The target, a DUF5655 domain-containing protein from Methanomassiliicoccales, posed a mixed chemical problem. Its strands presented aromatic and aliphatic side chains among charged ones, beside loops rich in polar groups. An antibody Fv had to cover the greasy surface while replacing the water around the polar atoms it buried.

Target: MITAKDLFAGDELAGRTFRALMDKVRSIYPDTDFEVVRELVVFSTIDRPFLWVWAPARGNTTYGDCPLVISFGLCYKVPPCRYTRIVQSSDDRWIYHIGIPGPDGICDTLLTMISKAYEDKSEDCD

Starting Fv: VH: QVQLQQSGAELMKPGASVKISCKSTGYIYNDFLFEWIKQRPGHGLEWIGEILHGDGKTNYNEKFKGKATFTADTSSNTAYMQLSSLTFEDSAVYYCARSERVPPPLKLDYWGQGTSVTVSS VL: DIVMTQSPSSLSASLGGRVTITCKASQDIKGYLGWYQHRPGKGPRLLIHYGSTLQPGIPSRFSGGGSGRDYSFNISNLEPEDIATYYCLQLYGLNTFGGGTKLEIK

A model of the two together, with the target as the first chain:
Amino acid sequence: MITAKDLFAGDELAGRTFRALMDKVRSIYPDTDFEVVRELVVFSTIDRPFLWVWAPARGNTTYGDCPLVISFGLCYKVPPCRYTRIVQSSDDRWIYHIGIPGPDGICDTLLTMISKAYEDKSEDCD
Amino acid sequence: QVQLQQSGAELMKPGASVKISCKSTGYIYNDFLFEWIKQRPGHGLEWIGEILHGDGKTNYNEKFKGKATFTADTSSNTAYMQLSSLTFEDSAVYYCARSERVPPPLKLDYWGQGTSVTVSS
Amino acid sequence: DIVMTQSPSSLSASLGGRVTITCKASQDIKGYLGWYQHRPGKGPRLLIHYGSTLQPGIPSRFSGGGSGRDYSFNISNLEPEDIATYYCLQLYGLNTFGGGTKLEIK
């Protein structure tokens, strides 16, 4: 079993970035739990995952030099920004993959998107 | 359009080694996993293992450690599986498949056409 | 590690009928399960991912459900092209296929 510490142990910037992300998410959503699945850190509400955190492969130019990527689903599509890959998963749902450049890269806009992903229930969008 | 093209059928003798290729055409993205699957005649599908295309990280089904070895060539978008010390039980069709490493959705959405390996005296 | 017990191993059904195939995991796999079709002479193809989500281009007569350790797969309005072997695949741990279900149309 791999812990989040083990997953990022060889990359100091990834570890610091994950710590900052975890601290911000848990300060807002204290009922959030996480586990490591297939080298992904999966944040869940009671029984529903909403946020995935992972390190991109070396050479993945989509995310530049970002040490971490976060992934989540939203019921709406927004214009892509730097270090973003968007995959439509159904007619009305989009999966966002967003590179996080460091501990300081966790801005209010990003936290707002995470909040929307957290608030989505098993019910359909719109 | 993503397509996975595998190398052709192989007729091999016991004790030899064989290397099967799986070339991905279309969109390039280094966080795809190439999956390898075995099907013996009259048997079901069996997962052999996977390789992360961009950095070569591998995971093997314990049953195939020592039998299968994965490599990848990112410049040609090609993954390889070598089977060593072939026996009659290695006679099978071998598939490659591609998956996104990150849910949702975690799935094997593209498959190669299969490579038949026949081991006979 | 994670064992997938797929049932039944074979079944026979009539055109226009309905069949159900189940997979039980040896542990909670959190919905990380897909259903695959393997028709004779063709490569496998994905039908359903993440337990219940229909892959684009797959007819809606295919469906999936379940959670935790227990998953089901249904085909309604059976057609001749549905003659195939069907597999579940868990992707929560290192990948493991179910034993397969051979479907015949009588």
């Amino acid at each position: 079993m791999i812990t989040a510490k083990d997953l990022f142990a060889g990359d100091e910037l990834a570890g610091r970035t994950f710590r900052a992300l975890m601290d911000k998410v848990r300060s807002i959503y204290p009922d959030t739990d996480f586990e490591v699945v297939r080298e992904l850190v999966v944040f869940s509400t009671i029984d529903r995952p909403f946020l995935w955190v992972w390190a991109p492969a070396r050479g993945n130019t989509t995310y530049g030099d970002c040490p971490l990527v976060i992934s989540f689903g939203l019921c709406y599509k927004v214009p892509p920004c730097r270090y973003t890959r968007i995959v439509q998963s159904s007619d009305d749902r989009w999966i966002y993959h967003i590179g996080i450049p460091g501990p300081d890269g966790i801005c209010d806009t990003l936290l707002t998107m995470i909040s929307k992903a957290y608030e989505d229930k098993s019910e359909d969008c719109d | 359009q993503v397509q996975l093209q595998q190398s052709g059928a192989e007729l091999m003798k016991p004790g030899a080694s064989v290397k099967i290729s799986c070339k991905s055409t279309g969109y390039i993205y280094n966080d795809f996993l190439f999956e390898w699957i075995k099907q013996r005649p009259g048997h079901g599908l069996e997962w052999i293992g996977e390789i992360l295309h961009g950095d070569g990280k591998t995971n093997y089904n314990e049953k195939f450690k020592g039998k299968a070895t994965f490599t990848a060539d990112t410049s040609s978008n090609t993954a390889y599986m070598q089977l060593s010390s072939l026996t009659f039980e290695d006679s099978a069709v071998y598939y490659c498949a591609r998956s996104e490493r990150v849910p949702p959705p975690l799935k094997l959405d593209y498959w190669g056409q299969g490579t038949s390996v026949t081991v006979s005296s | 590690d994670i064992v997938m017990t797929q049932s039944p191993s074979s079944l026979s059904a009539s055109l226009g009928g309905r069949v159900t195939i189940t997979c039980k995991a040896s542990q909670d796999i959190k919905g990380y399960l897909g259903w695959y079709q393997h028709r004779p002479g063709k490569g496998p193809r994905l039908l359903i991912h993440y337990g219940s989500t229909l892959q684009p281009g797959i007819p809606s007569r295919f469906s999936g459900g379940g959670s935790g350790r227990d998953y089901s797969f249904n085909i309604s309005n059976l057609e001749p092209e549905d003659i195939a072997t069907y597999y579940c695949l868990q992707l929560y741990g290192l990948n493991t296929f179910g034993g397969g279900t051979k479907l015949e149309i009588k």

All complexes were modelled, and all binding outcomes were predicted from them rather than measured. H: and L: mark the binder's heavy and light chains, each numbered sequentially; unprefixed residues belong to the target. The starting Fv was the first lead.

## Step 1: CDR-H1 and H3

H:D31E + H:E100T was predicted to be deleterious. H:D31 had lain against W54, P56 and A57, hydrogen bonding to N60 and the A57 backbone. The longer glutamate kept only W54, while uncharged H:T100 gave up the salt bridge to R85.

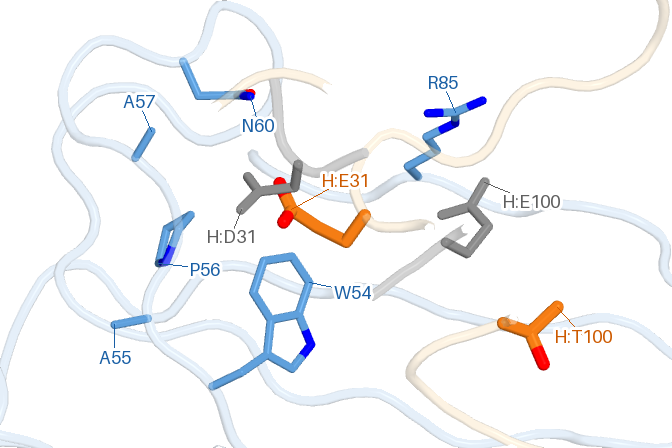
H:D31E + H:E100T near W54, A57, N60 and R85, with old side chains gray, new ones orange and target residues blue. These views use one predicted model apiece and draw its polar contacts as dashes; some don't hold up in repeat predictions, and the text doesn't count them.

## Step 2: CDR-H1 and L3

With H:L33I + L:Y92G, the modelled interaction got weaker. L:Y92 had covered V37 and hydrogen bonded to E35, neither of which glycine could do. Position H:33 had only grazed R38, making the missing tyrosine the likelier cause.

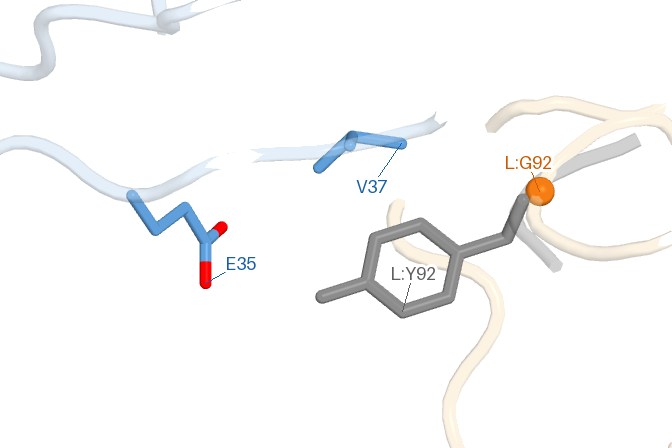
L:Y92G beside E35 and V37.

## Step 3: CDR-H1 and H3

H:Y29R + H:V102I weakened the modelled interaction. Arginine traded the tyrosine's contacts with Y63 and R85 for V87. H:I102 retained H97 but lost L40 and W54, perhaps because there was little room for extra bulk.

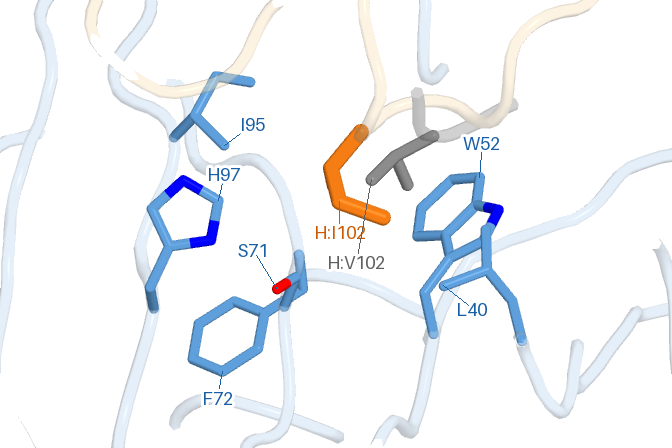
H:V102I near L40, W52 and H97, with the old binder laid onto the new pose.

## Step 4: CDR-H1

The prediction for H:Y29L + H:D31I was deleterious. H:L29 kept R85 and gained a backbone hydrogen bond to T62, but lost Y63. H:I31 preserved the aspartate's packing without its hydrogen bonds, suggesting that shape alone did not satisfy this polar target loop.

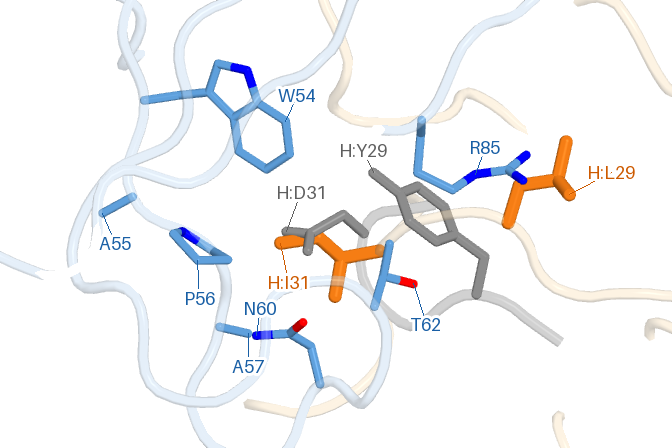
H:Y29L + H:D31I near W54, A57, N60, T62 and R85.

## Step 5: CDR-H1 and L2

H:Y27S + L:Y50R was predicted to be neutral and was not kept. Both tyrosines had been peripheral. L:R50 formed a salt bridge with E123, possibly offset by repulsion from R93 and loss of the L:K30 bridge to E35.

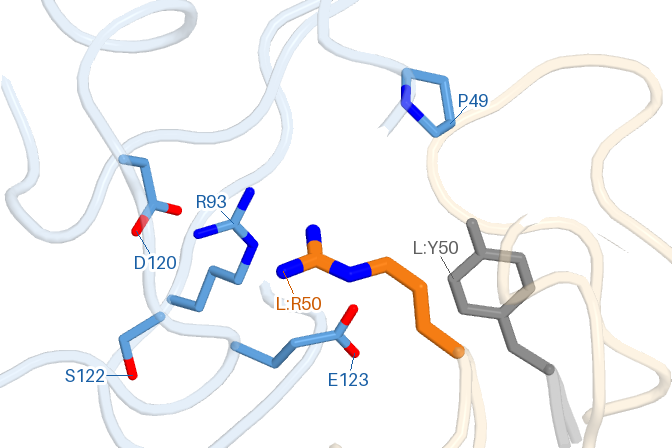
L:Y50R near P49, R93 and E123.

## Step 6: CDR-H3

H:E100Q + H:R101V was predicted to be strongly deleterious. The original pair had supplied a salt bridge to R85 and a hydrogen bond to the A55 backbone. Both charges were removed, but the variant could not be placed reliably on the target, leaving its contacts unknown.

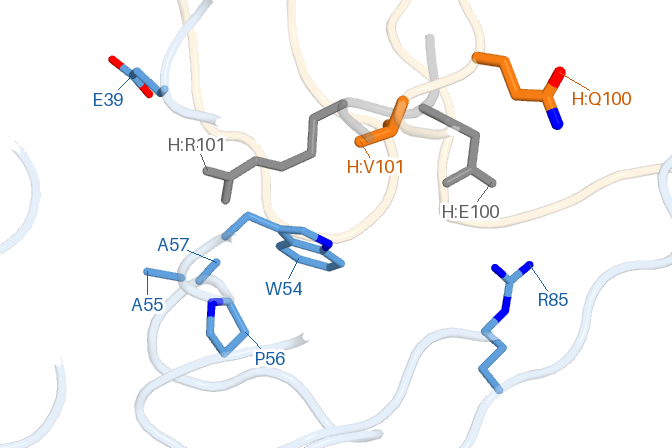
H:E100Q + H:R101V with W54, A55 and R85.

## Step 7: CDR-H1 and H2

The modelled interaction weakened with H:F32L + H:L52A. H:F32 had lacked a stable target contact and H:L52 had only brushed A57. Yet hydrogen bonds from H:Y29 to Y63 and H:R101 to A55 disappeared, so the larger residues may have supported the binder's loops.

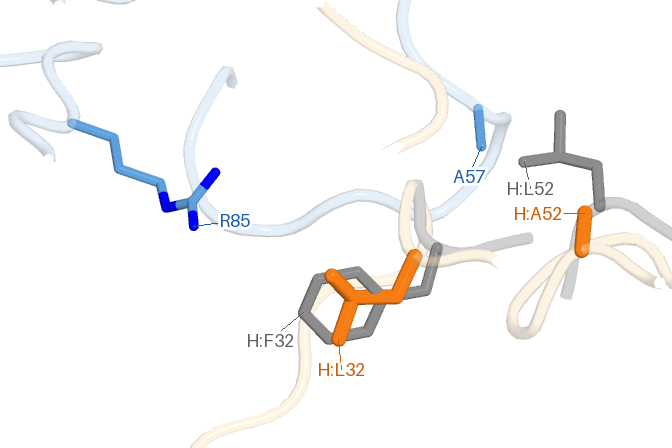
H:F32L + H:L52A with A57 and R85.

## Step 8: CDR-H1 and H3

H:Y29K + H:R101Q made the modelled interaction much weaker. Lysine lost Y63 and only skimmed R85, a like charge, and V87. H:Q101 met W54 but lost the A55 hydrogen bond. The pose shifted, and H:N30 and H:D31 lost their bonds to the target backbone.

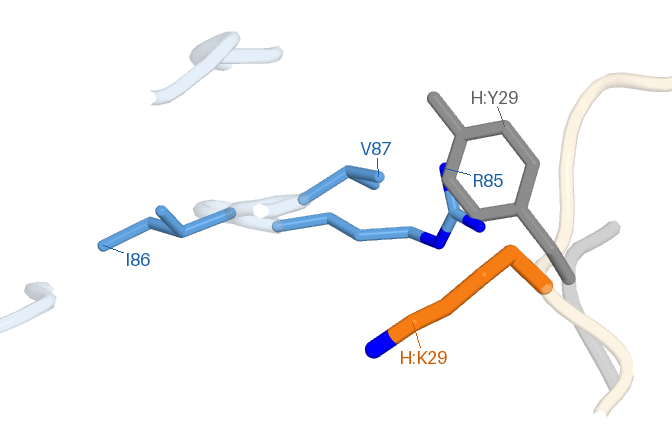
H:Y29K near R85 and V87, with the old binder laid onto the new pose.

## Step 9: CDR-H1 and H2

For H:D31F + H:D55L, the predicted effect was strongly deleterious. Phenylalanine retained only W54, and H:L55 lost faint contacts with A57 and R58. Like glutamate and isoleucine, phenylalanine missed the A57 backbone hydrogen bond, suggesting that H:31 needed a short polar side chain.

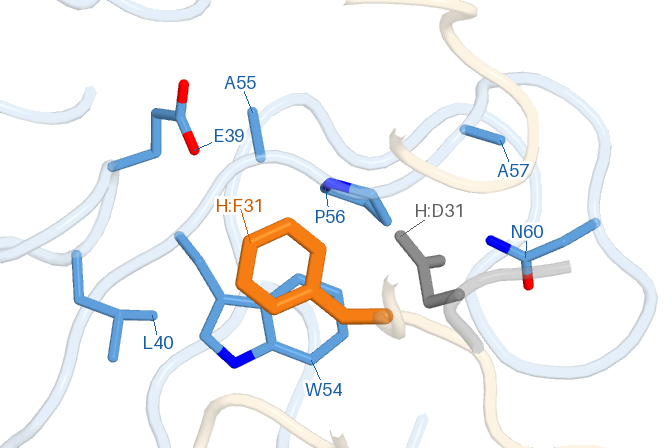
H:D31F beside W54, P56, A57 and N60.

## Step 10: CDR-H2 and H3

H:G54A + H:P103S was predicted to be beneficial and became the current lead. H:A54 stayed marginal, while H:S103 lightly met L40 and S71. H:P105 gained I95 and H:N30 bonded to the T61 backbone, although hydrogen bonds from H:D31 to N60 and L:Y92 to E35 vanished. Removing proline may have let the loop settle differently.

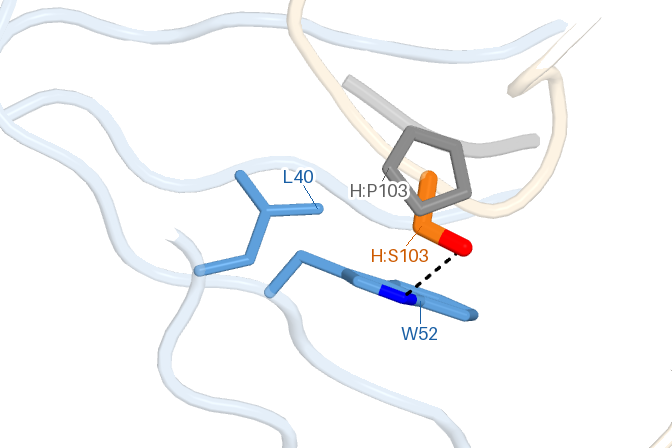
H:P103S near L40 and W52.

## Step 11: CDR-H3 and L3

With H:V102G + L:L91Y, the modelled interaction got stronger, and both substitutions entered the current lead. Glycine only grazed L40 and W54, where valine had packed, and L:91 kept its backbone hydrogen bond to R38. These contacts did not explain the gain, though glycine may have eased a tight turn.

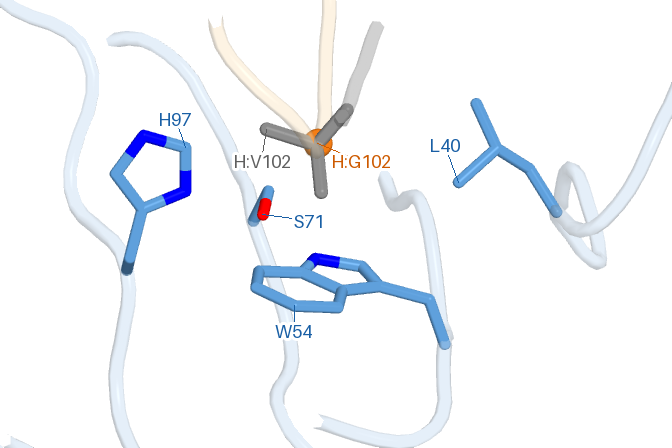
H:V102G near L40, W54, S71 and H97.

## Step 12: CDR-H2 and L2

H:D55Y + L:Q55S was predicted to be deleterious. H:Y55 added hydrogen bonds to the backbone of A55, P56 and A57, while L:55 remained peripheral. However, H:Y29 lost T62 and H:N30 lost its T61 backbone bond, so the new contacts may have come at CDR-H1's expense.

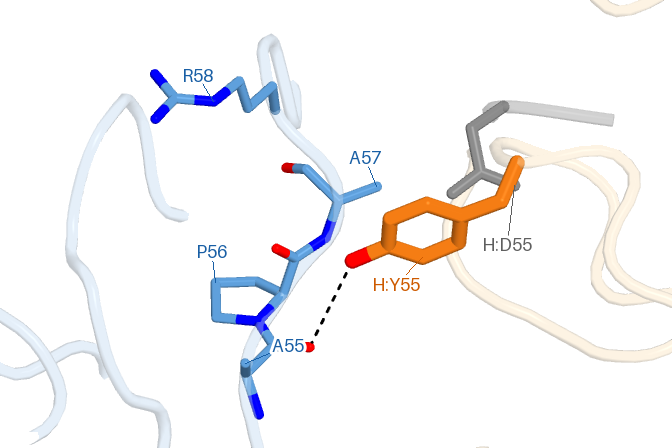
H:D55Y beside A55, P56, A57 and R58.

## Step 13: CDR-L1 and L2

L:Y32A + L:Y50L gave a weaker modelled interaction. L:Y32 had rested against V37 and hydrogen bonded to W52; alanine reached neither. L:Y50 had made only glancing contacts and had been replaced without net cost in step 5, pointing to L:Y32 as the greater loss.

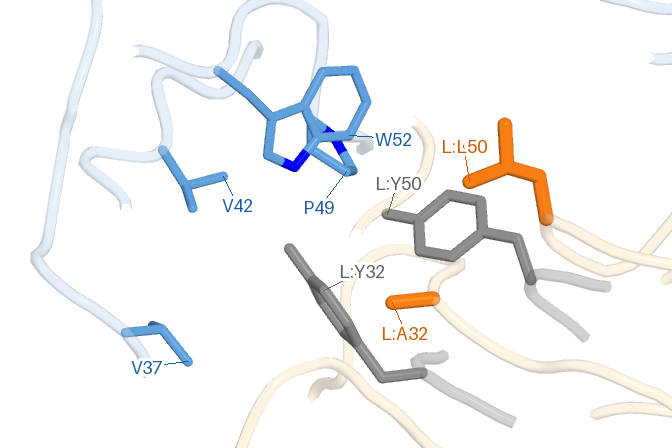
L:Y32A + L:Y50L near V37, P49 and W52.

## Step 14: CDR-H2 and L3

H:A54G + L:Y91T left the modelled interaction about unchanged, and the current lead stood. H:54 lost only faint contacts, and threonine kept the R38 bond, which used the binder's backbone. This suggested, without isolating them, that H:P103S and H:V102G had driven the earlier gains.

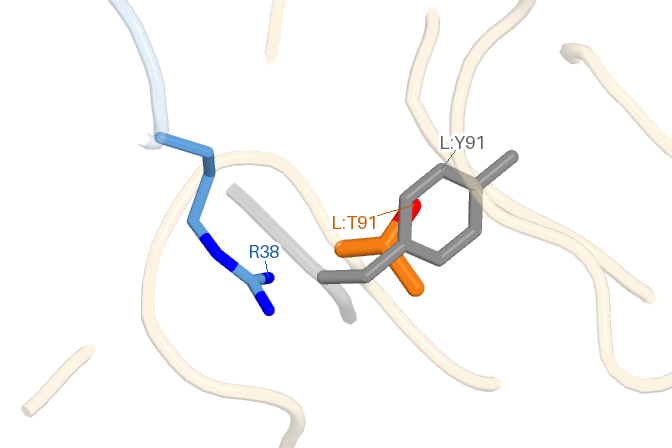
L:Y91T beside R38.

## Step 15: CDR-H1 and H3

H:L33Y + H:K107Y strengthened the modelled interaction and was carried forward. H:Y33 lay against E39 and hydrogen bonded to it, where leucine had made no lasting contact. H:Y107 removed a positive charge near R38. Either the new bond or reduced repulsion could have helped.

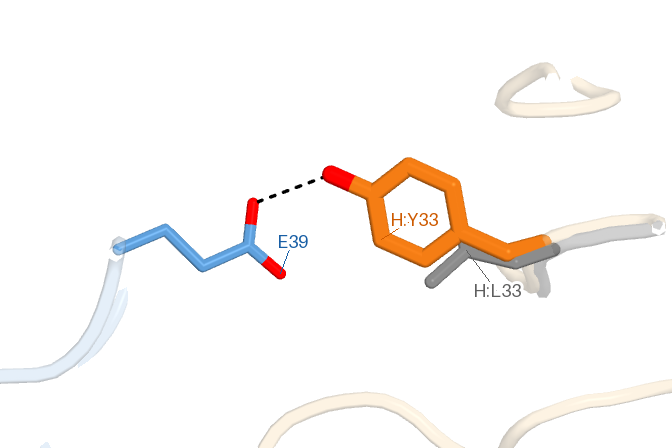
H:L33Y beside E39.

## Step 16: CDR-H1 and H3

H:N30D + H:R101M was predicted to be deleterious. H:D30 still bonded to T61 but lost N60 and the G59 backbone, perhaps for lack of an amide donor. In the current lead, H:R101 had formed a salt bridge with E39, lain against W54 and bonded to the A55 backbone. Methionine merely rested against E39.

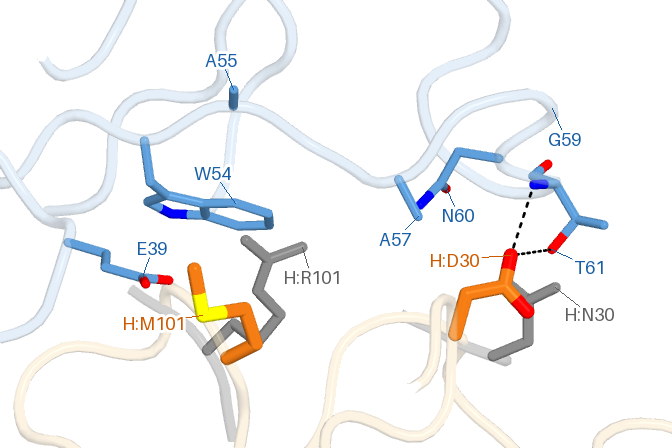
H:N30D + H:R101M near E39, W54, A55, G59 and T61.

## The resulting design

The best design came from step 15 and carried H:L33Y + H:G54A + H:V102G + H:P103S + H:K107Y + L:L91Y. Its interface was modelled with confidence, and its predicted interaction was much stronger than the starting Fv's.

Final Fv: VH: QVQLQQSGAELMKPGASVKISCKSTGYIYNDFYFEWIKQRPGHGLEWIGEILHADGKTNYNEKFKGKATFTADTSSNTAYMQLSSLTFEDSAVYYCARSERGSPPLYLDYWGQGTSVTVSS VL: DIVMTQSPSSLSASLGGRVTITCKASQDIKGYLGWYQHRPGKGPRLLIHYGSTLQPGIPSRFSGGGSGRDYSFNISNLEPEDIATYYCLQYYGLNTFGGGTKLEIK

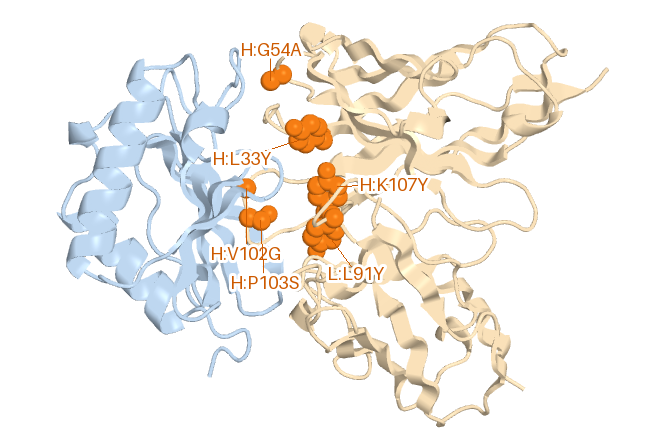
The final complex, with the target pale blue, the binder pale orange and substituted side chains as orange spheres.

## What the target wanted

Substitutions came in pairs, so individual preferences remained inferences. Along the target loop from A57 to Y63, the predictions favored tyrosine at H:29, asparagine at H:30 and aspartate at H:31, combining close packing with hydrogen bonds. They also favored complementary charges: H:E100 for R85, H:R101 for E39, and the untested H:E50 for R38 and L:K30 for E35.

Tyrosines suited H:33 against E39, L:32 against V37 and W52, and L:92 against V37. Small residues at H:102 and H:103 were favored ahead of H:P104, which lay against W52, F72 and I95.

The predictions argued against enlarging H:31 or H:102, neutralizing H:E100 and H:R101, stripping the contacting tyrosines, placing positive charge near R38, and adding contacts that displaced CDR-H1.